Scientist: The target is NrdH-redoxin, from Archaea, and the binder is a designed miniprotein of 86 residues.
Target sequence: MTRVVVYTAPNSEWCEKVKQFLKENDIRFDEVDLSKEPERIRELEQKSGQRGVPVIDVDGVIVVGFDEEKLIKALHL
Starting binder sequence: MMKVTKKELKDLVEAFEKILPKHPHLKPYFDIFKNLEAQVKEGIEFDEETVYKFDYLILLLNSGNVSKLEEVAAELAESILEKASQ

Co-folded model of the target and the binder:
Amino acid sequence: MTRVVVYTAPNSEWCEKVKQFLKENDIRFDEVDLSKEPERIRELEQKSGQRGVPVIDVDGVIVVGFDEEKLIKALHL
Amino acid sequence: MMKVTKKELKDLVEAFEKILPKHPHLKPYFDIFKNLEAQVKEGIEFDEETVYKFDYLILLLNSGNVSKLEEVAAELAESILEKASQ
Repeated sequence: MTRVVVYTAPNSEWCEKVKQFLKENDIRFDEVDLSKEPERIRELEQKSGQRGVPVIDVDGVIVVGFDEEKLIKALHL
Repeated sequence: MMKVTKKELKDLVEAFEKILPKHPHLKPYFDIFKNLEAQVKEGIEFDEETVYKFDYLILLLNSGNVSKLEEVAAELAESILEKASQ
């Protein structure tokens, strides 16, 4: 079972594009809204090396931004 | 208590300065952040809630998200000024 977590913030075009891509490919995901859980931003930086969104964690494989090629590979699409 | 490093303050000031021409009403908050950065040599301690506001403001600036920017900047600026009055 592939676990997908998407780290987001409100009013982000790229966050919406990532979520739309996952929905179009029938990928279930959990969303972490960093406006509601700002304490997790430091964990995001440790995982991804930067403080921006979107970030997608696919079973521990970290994809920064909407990188479609990396997402396709990590999700086995 | 958690620490905000000199580097994090520089990152905040630099990111904020880039958006300031399009958002001149935010300059009073920028001036507060720049003054703090200039005074701090290695780091400065704040309560956890304030440090999380630093983290979130930097995230908003890096992501180009302006919708909550003023609210978060104002809350952070108030916390900085309160600390300076001690």
Every structure and every verdict on binding discussed here comes from a structure prediction model, and none has been measured in an assay. First candidate: V to E at position 51, Y to R at position 56 and N to D at position 62, all on helix 3 of the binder. Binding after these substitutions: up, down, or flat?

Colleague: Down, and by a large margin, in the prediction. In the starting design, binder Y56 lies against the target's L34, S35 and I41, while V51 and N62 only graze R42 and R51. With all three changed, the model no longer places the complex with confidence. A likely reason is that R56 brings a charge to a largely greasy patch, though the three were never separated. The starting design stays the running best.

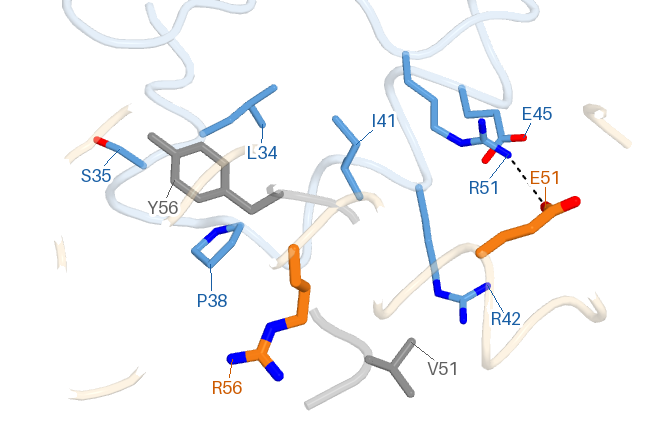
Close-up of Y to R at position 56 and V to E at position 51, with the old side chains gray, the new ones orange and target residues L34, S35, P38, I41, R42, E45 and R51 blue. These views use one predicted model apiece and draw its polar contacts as dashes; the text goes by what most predictions agree on, which may be fewer bonds.

Scientist: Next, three tryptophans on helix 3: D to W at position 55, L to W at position 59 and S to W at position 63. Does predicted binding survive them intact?

Colleague: No, it weakens greatly, by the model's estimate. D55 forms salt bridges with the target's R42 and R51, L59 sits against L34, I41 and V53, and the S63 side chain hydrogen-bonds to the backbone of V53. None of these contacts can be confidently placed afterwards. Tryptophan has no negative charge to offer two arginines, which probably hurts at 55; the other two may add to the damage. The starting design is kept.

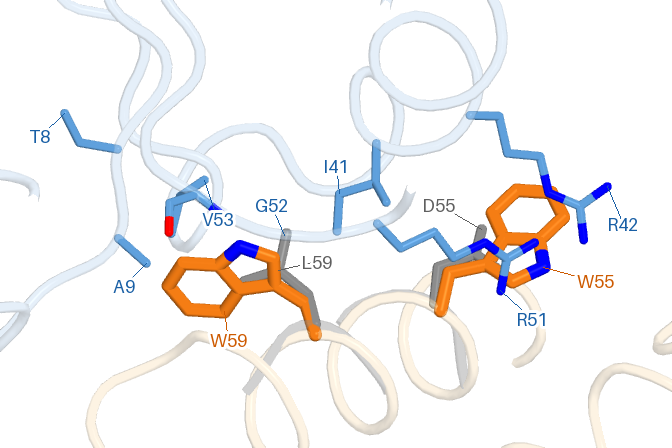
Close-up of L to W at position 59 and D to W at position 55, the variant laid onto the earlier design's pose, with target residues T8, A9, I41, R42, R51, G52 and V53.

Scientist: Explain what M to A at position 2, K to R at position 3 and I to V at position 58 do to the predicted binding of the binder.

Colleague: They impair it, plainly rather than drastically, in the prediction. On strand 1, M2 covers part of the target's R42 and K3 touches it lightly; on helix 3, I58 rests on R51. The variant's pose is uncertain, so its new contacts can't be read. Alanine is much shorter than methionine, so lost cover over R42 is one possible cause, but the trio can't be untangled. The starting design remains the running best.

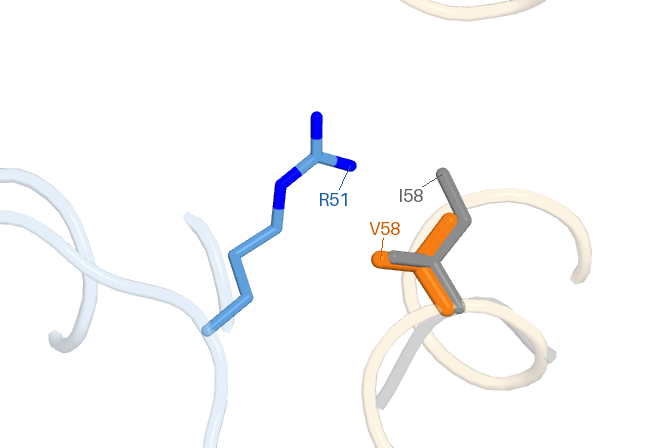
Close-up of I to V at position 58, with target residue R51.

Scientist: If Y to H at position 52, D to Q at position 55 and N to W at position 65 were made, would binding to the target suffer?

Colleague: Yes, predicted binding would suffer badly. Y52 lies on the target's P38 and E39, D55 pairs with R42 and R51, and N65, in the loop after helix 3, uses its side chain to hydrogen-bond to the backbone of P10. The model gives no trustworthy placement once all three change. Glutamine is close to aspartate in character but uncharged, so losing the salt bridges is a reasonable suspect. The starting design carries on.

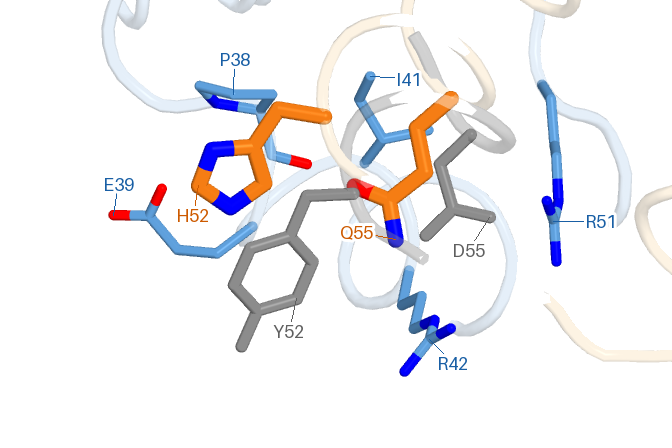
Close-up of D to Q at position 55 and Y to H at position 52, with target residues P38, E39, I41, R42 and R51.

Scientist: The next candidate has I to K at position 32, I to S at position 58 and L to N at position 69. Is complex formation with the target favoured or disfavoured?

Colleague: Favoured, and strongly, in the prediction. The contacts don't explain why. S58 only brushes the target's R51, where I58 had rested on it; K32, on helix 2, has no steady target contact, as before; N69 gains a light touch on P10 and N11. The hydrogen bonds from N65 to P10 and from S67 to N11 even disappear. All three substitutions replace greasy side chains with polar ones, which may suit exposed positions, but no variant isolates any of them. All three are carried forward in the new running best.

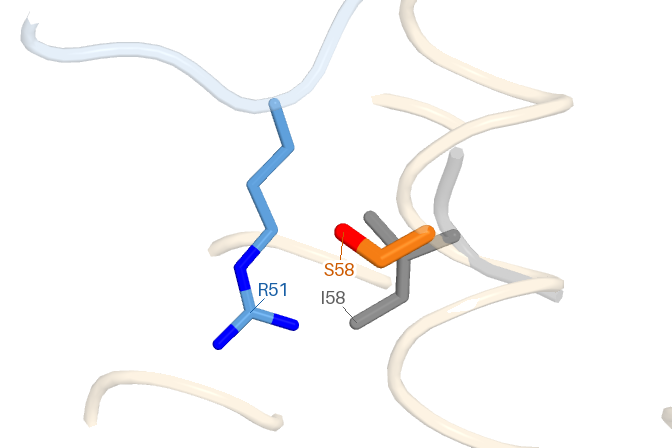
Close-up of I to S at position 58, with target residue R51.

Scientist: On that background, Y to M at position 56, N to S at position 65 and K to V at position 68. Binding: up, down, or flat?

Colleague: Down, heavily, according to the model. M56 still meets the target's S35 and I41 but loses L34. S65 grazes W14, where N65 had lightly touched N11, S12 and E13. V68 loses the contact that K68 made with N11. Methionine is greasy but not aromatic, so it may be a poor stand-in for Y56; the loop changes could matter as well. The running best is unchanged.

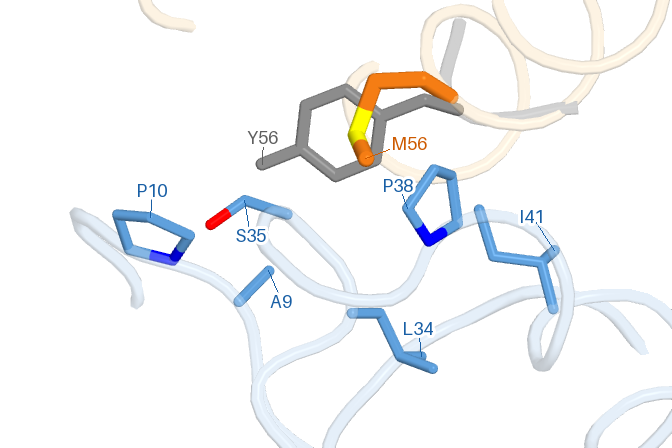
Close-up of Y to M at position 56, with target residues A9, P10, L34, S35, P38 and I41.

Scientist: Does predicted binding survive Y to R at position 52 together with N to K at position 65 intact?

Colleague: No, it weakens a great deal in the prediction, and the contacts don't show why. R52 still lies on the target's P38 and E39, as Y52 did, and K65 even gains a salt bridge with E13. On paper that looks like an improvement. The lesson is that an added charge pair doesn't guarantee a better predicted complex. Neither substitution is kept.

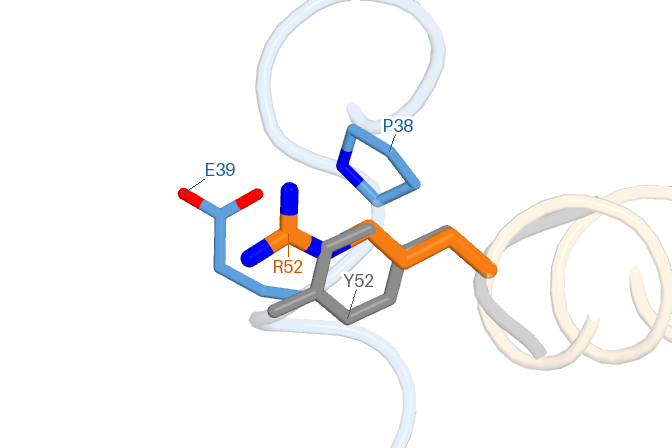
Close-up of Y to R at position 52, with target residues P38 and E39.

Scientist: Explain what E to D at position 8, S to W at position 58 and S to Y at position 63 do to the predicted binding of the binder.

Colleague: They impair it severely, in the model's view. E8, on helix 1, holds salt bridges with the target's R42 and R51; S58 touches R51 lightly; S63 hydrogen-bonds to the backbone of V53. The new arrangement can't be placed reliably. Aspartate keeps the negative charge at 8, whereas 58 and 63 each trade a small side chain for a large aromatic one, so crowding is the likelier trouble. The running best stands.

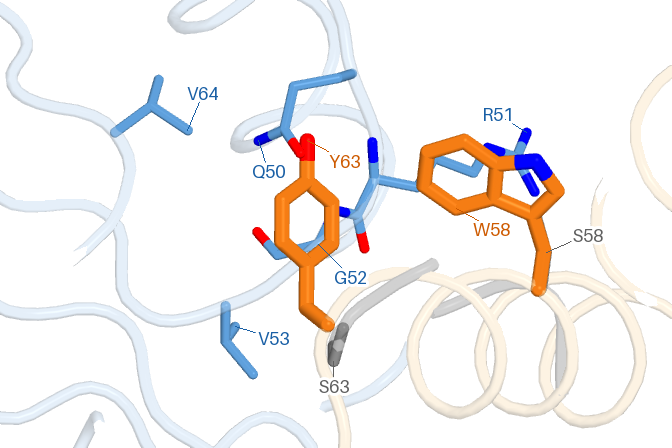
Close-up of S to Y at position 63 and S to W at position 58, the variant laid onto the earlier design's pose, with target residues Q50, R51, G52, V53 and V64.

Scientist: If S to H at position 58, L to Y at position 59 and S to Y at position 63 were made, would binding to the target suffer?

Colleague: Yes, it would suffer badly, by prediction. L59 fills a greasy spot formed by the target's L34, I41 and V53, between S58's light touch on R51 and S63's hydrogen bond to V53. Confidence in the pose is lost when all three become larger rings. Bulk is again the plausible problem, with no way to say which ring does the most harm. The running best is retained.

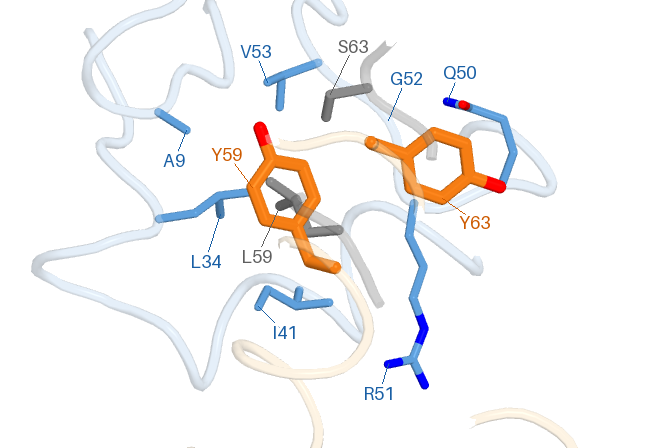
Close-up of L to Y at position 59 and S to Y at position 63, with target residues A9, L34, I41, Q50, R51, G52 and V53.

Scientist: Is complex formation with the target favoured or disfavoured by Y to H at position 52 with L to H at position 60?

Colleague: Disfavoured, to a plain but not extreme degree, in the prediction. H52 keeps Y52's place against the target's P38 and E39, and position 60 has no steady target contact before or after. The listed contacts therefore leave the loss unexplained, and it can't be assigned to either histidine. Both are dropped.

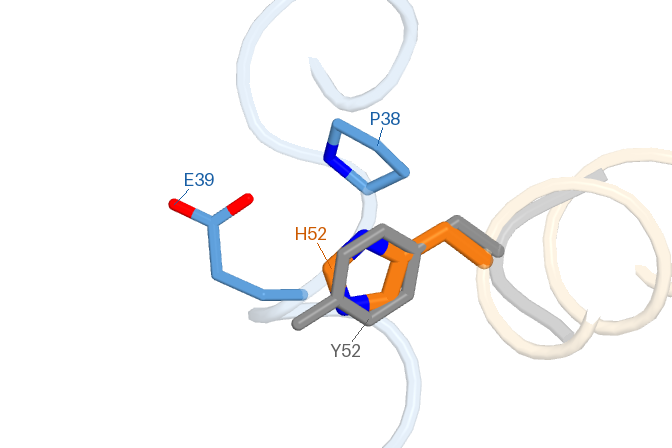
Close-up of Y to H at position 52, with target residues P38 and E39.

Scientist: Now E to L at position 8, Y to L at position 56 and S to Q at position 63. Binding: up, down, or flat?

Colleague: Down, clearly though not drastically, in the model. L8 merely grazes the target's R42 and R51, where E8 had salt bridges. L56 keeps S35 and I41 but loses L34, and Q63 lies against V53 instead of hydrogen-bonding to its backbone. There are gains too: the backbone of K3 hydrogen-bonds to R42, and D55 now also rests on R51. They evidently don't compensate. Leucine can't pair with arginine, which is probably part of the cost. The running best holds.

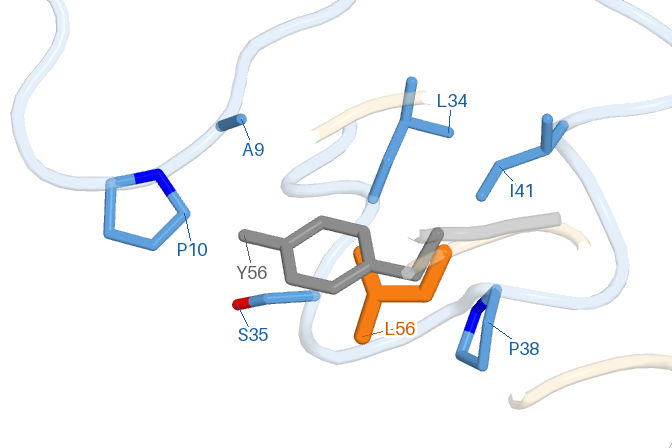
Close-up of Y to L at position 56, with target residues A9, P10, L34, S35, P38 and I41.

Scientist: Does predicted binding survive Y to S at position 56, K to R at position 68 and N to F at position 69 intact?

Colleague: No, it weakens sharply, in the prediction. Y56 had covered the target's L34, S35 and I41, K68 had lain on N11, and N69 had lightly touched P10 and N11. None of that can be located with confidence in the variant. Serine is small and polar, so it can't cover the patch that Y56 does; that is the simplest reading, though F69 might also contribute. Nothing is carried forward.

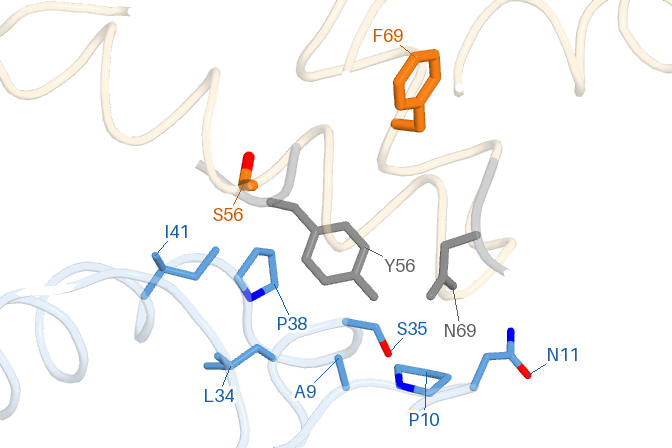
Close-up of Y to S at position 56 and N to F at position 69, with target residues A9, P10, N11, L34, S35, P38 and I41.

Scientist: Explain what L to F at position 59 and N to L at position 69 do to the predicted binding of the binder.

Colleague: They impair it strongly, by the model's account. L59 sits against the target's L34, I41 and V53, and N69 only brushes P10 and N11. The variant's pose is not dependable. Phenylalanine is as greasy as leucine but bulkier, so size, not polarity, may be the issue at 59. L69 is what the starting design had, yet its share of the loss remains open. The running best is untouched.

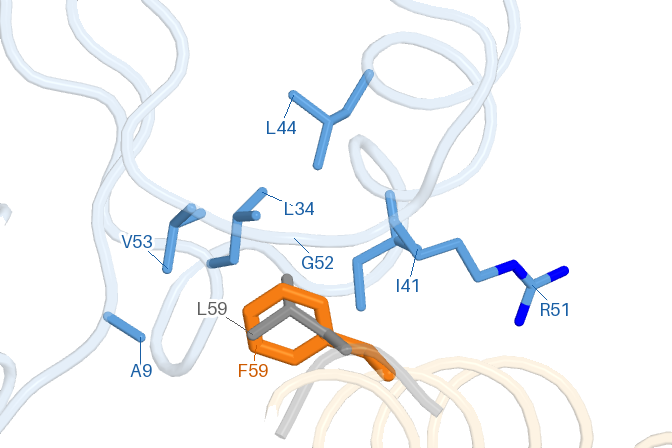
Close-up of L to F at position 59, with target residues A9, L34, I41, L44, R51, G52 and V53.

Scientist: If Y to N at position 52 and N to L at position 65 were made, would binding to the target suffer?

Colleague: No, binding would improve, plainly, in the prediction. N52 still lies on the target's P38 and E39 despite being smaller than Y52. In the loop, L65 settles against S12, where N65 had only light touches on N11, S12 and E13. That firmer contact may help, but the pair was tried only together, so neither earns the credit alone. Both N52 and L65 join the running best.

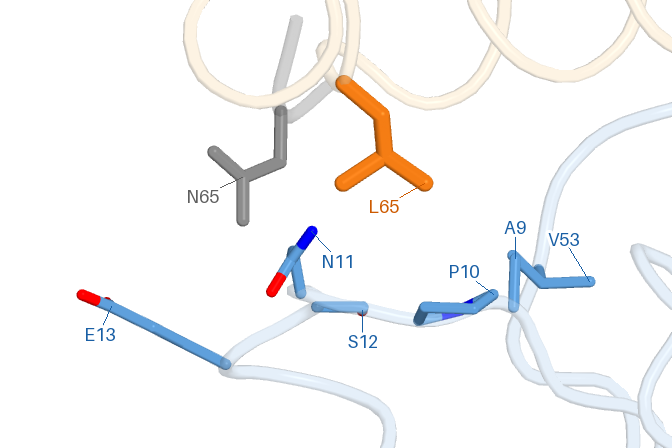
Close-up of N to L at position 65, with target residues A9, P10, N11, S12, E13 and V53.

Scientist: With those in place, E to D at position 8, H to G at position 25 and S to E at position 79. Is complex formation with the target favoured or disfavoured?

Colleague: Neither; predicted formation is about the same. D8 keeps both salt bridges, with the target's R42 and R51, and no longer sits close to the like-charged E45. The backbone of K3 also gains a hydrogen bond to R42. Positions 25 and 79 have no steady target contact in either version. Aspartate carries the same charge as glutamate, which fits the preserved pairing. With no gain overall, the running best keeps E8, H25 and S79.

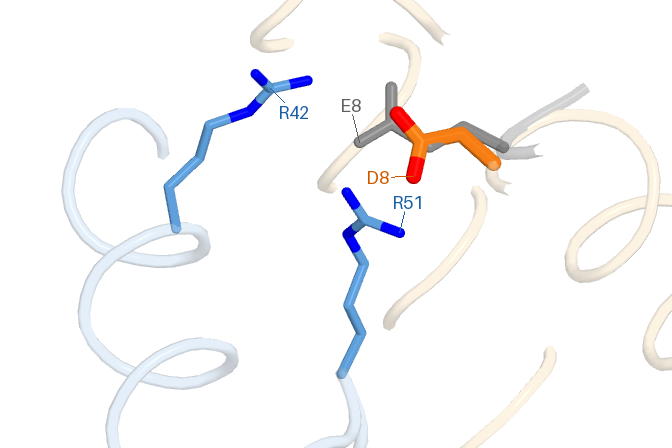
Close-up of E to D at position 8, with target residues R42 and R51.

Scientist: N to M at position 52, Y to A at position 56 and S to A at position 63. Binding: up, down, or flat?

Colleague: Down, by a wide margin, in the prediction. N52 had rested on the target's P38 and E39, Y56 on L34, S35 and I41, and S63 had hydrogen-bonded to the backbone of V53. The model can't settle on a pose for the variant. Alanine is too small to replace Y56's cover and has no side-chain group to hydrogen-bond at 63, so either loss could contribute. The running best remains.

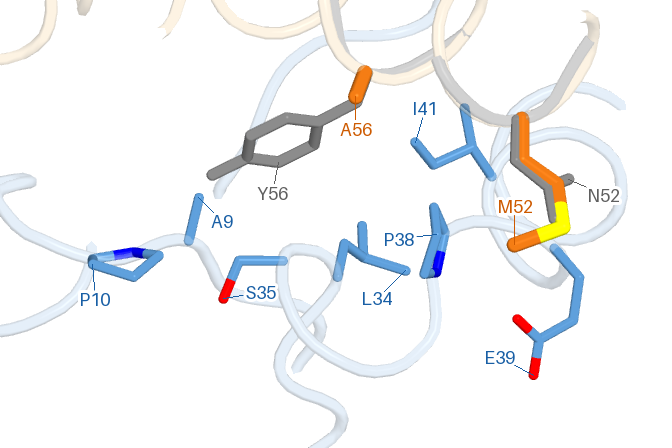
Close-up of Y to A at position 56 and N to M at position 52, the variant laid onto the earlier design's pose, with target residues A9, P10, L34, S35, P38, E39 and I41.

Scientist: Does predicted binding survive E to D at position 8, A to E at position 38 and K to E at position 41 intact?

Colleague: Yes, and it improves plainly, in the model. D8 again holds the target's R42 and R51 while avoiding E45. The K3 backbone hydrogen-bonds to R42 and S58 rests more firmly on R51, while D55 loses its packing on R42 but keeps its salt bridge there. E38 and E41 make no steady target contact. E to D at position 8 left binding flat in other company, so it isn't clearly the source of the gain, and the contacts don't settle the matter. D8, E38 and E41 are all carried forward.

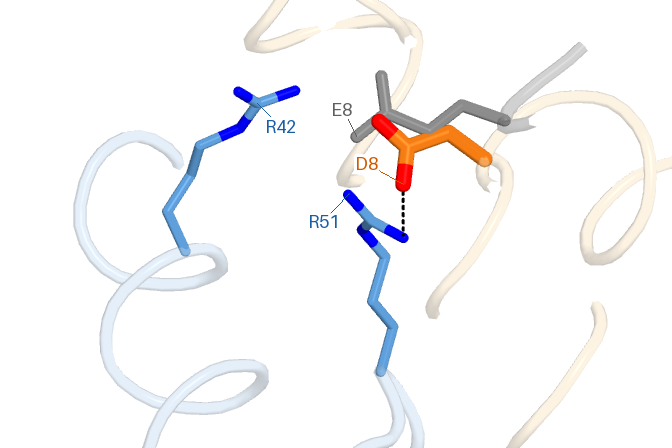
Close-up of E to D at position 8, with target residues R42 and R51.

Scientist: Explain what V to T at position 4, D to E at position 55 and S to A at position 63 do to the predicted binding of the binder.

Colleague: They impair it greatly, in the prediction. E55 keeps the contact with the target's I41 and the salt bridges with R42 and R51. A63, however, only grazes G52 and V53, since alanine can't replace serine's side-chain hydrogen bond; that is a probable part of the loss. T4 gives up V4's light touch on R42, the K3 hydrogen bond goes, and D8 loses its salt bridge with R51. S58 gains a hydrogen bond to R51, which doesn't rescue the candidate. The running best is kept.

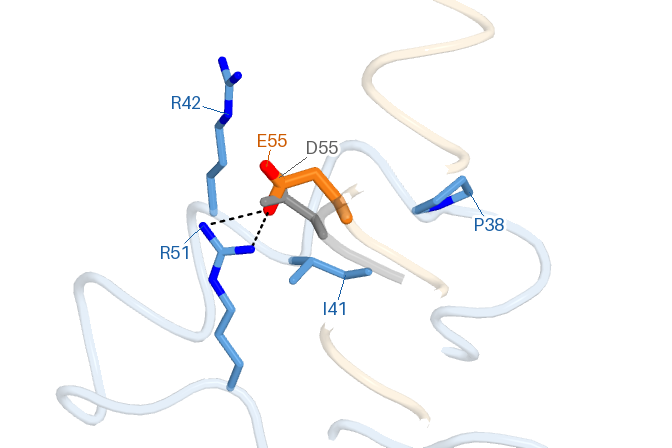
Close-up of D to E at position 55, with target residues P38, I41, R42 and R51.

Scientist: Which design stands as the overall best?

Colleague: The one that took in D8, E38 and E41, on top of K32, S58 and N69, then N52 and L65. It is predicted to bind far better than the starting design, with a confident interface.
Final binder sequence: MMKVTKKDLKDLVEAFEKILPKHPHLKPYFDKFKNLEEQVEEGIEFDEETVNKFDYLSLLLNSGLVSKNEEVAAELAESILEKASQ

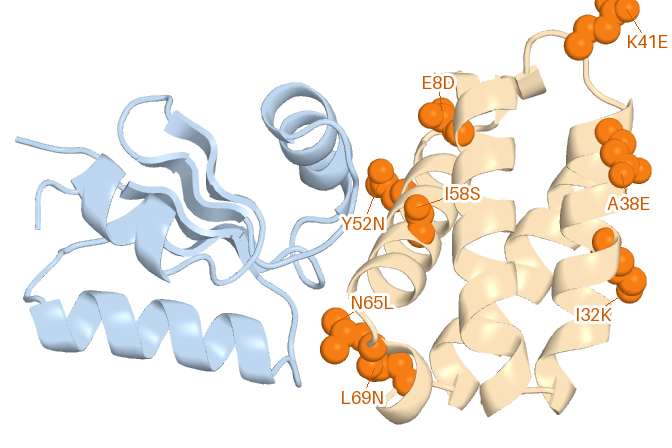
The whole final complex, with the target pale blue, the binder pale orange and the side chains that differ from the start shown as orange spheres.

Scientist: So what does this target want from a binder?

Colleague: The predictions favor acids at 8 and 55, facing the target's R42 and R51. D and E both keep the pairing at 8, while uncharged replacements at either position appear only in losing candidates. E55 also keeps the pairing, but its own effect is unresolved.

They favor Y at 56, against L34, S35 and I41: R, M, L, S and A all came with losses. At 59 they favor L, against L34, I41 and V53; avoid the larger W, Y and F. At 63, keep S for its hydrogen bond to the V53 backbone, as W, Y, Q and A all accompanied losses. Since these substitutions came in groups, each verdict is a strong hint, not proof.

Around that core, small, polar S at 58 is favored beside R51, with W and H best avoided. N at 52 suits P38 and E39, and L at 65 suits S12, though those two were credited only as a pair. K at 68 is worth keeping against N11. Polar or charged residues at 32, 38, 41 and 69 accompanied gains that the contacts don't explain, so treat them as useful leads. Above all, the predictions favor protecting the acids, Y56, L59 and S63 before seeking extra contacts at the edges.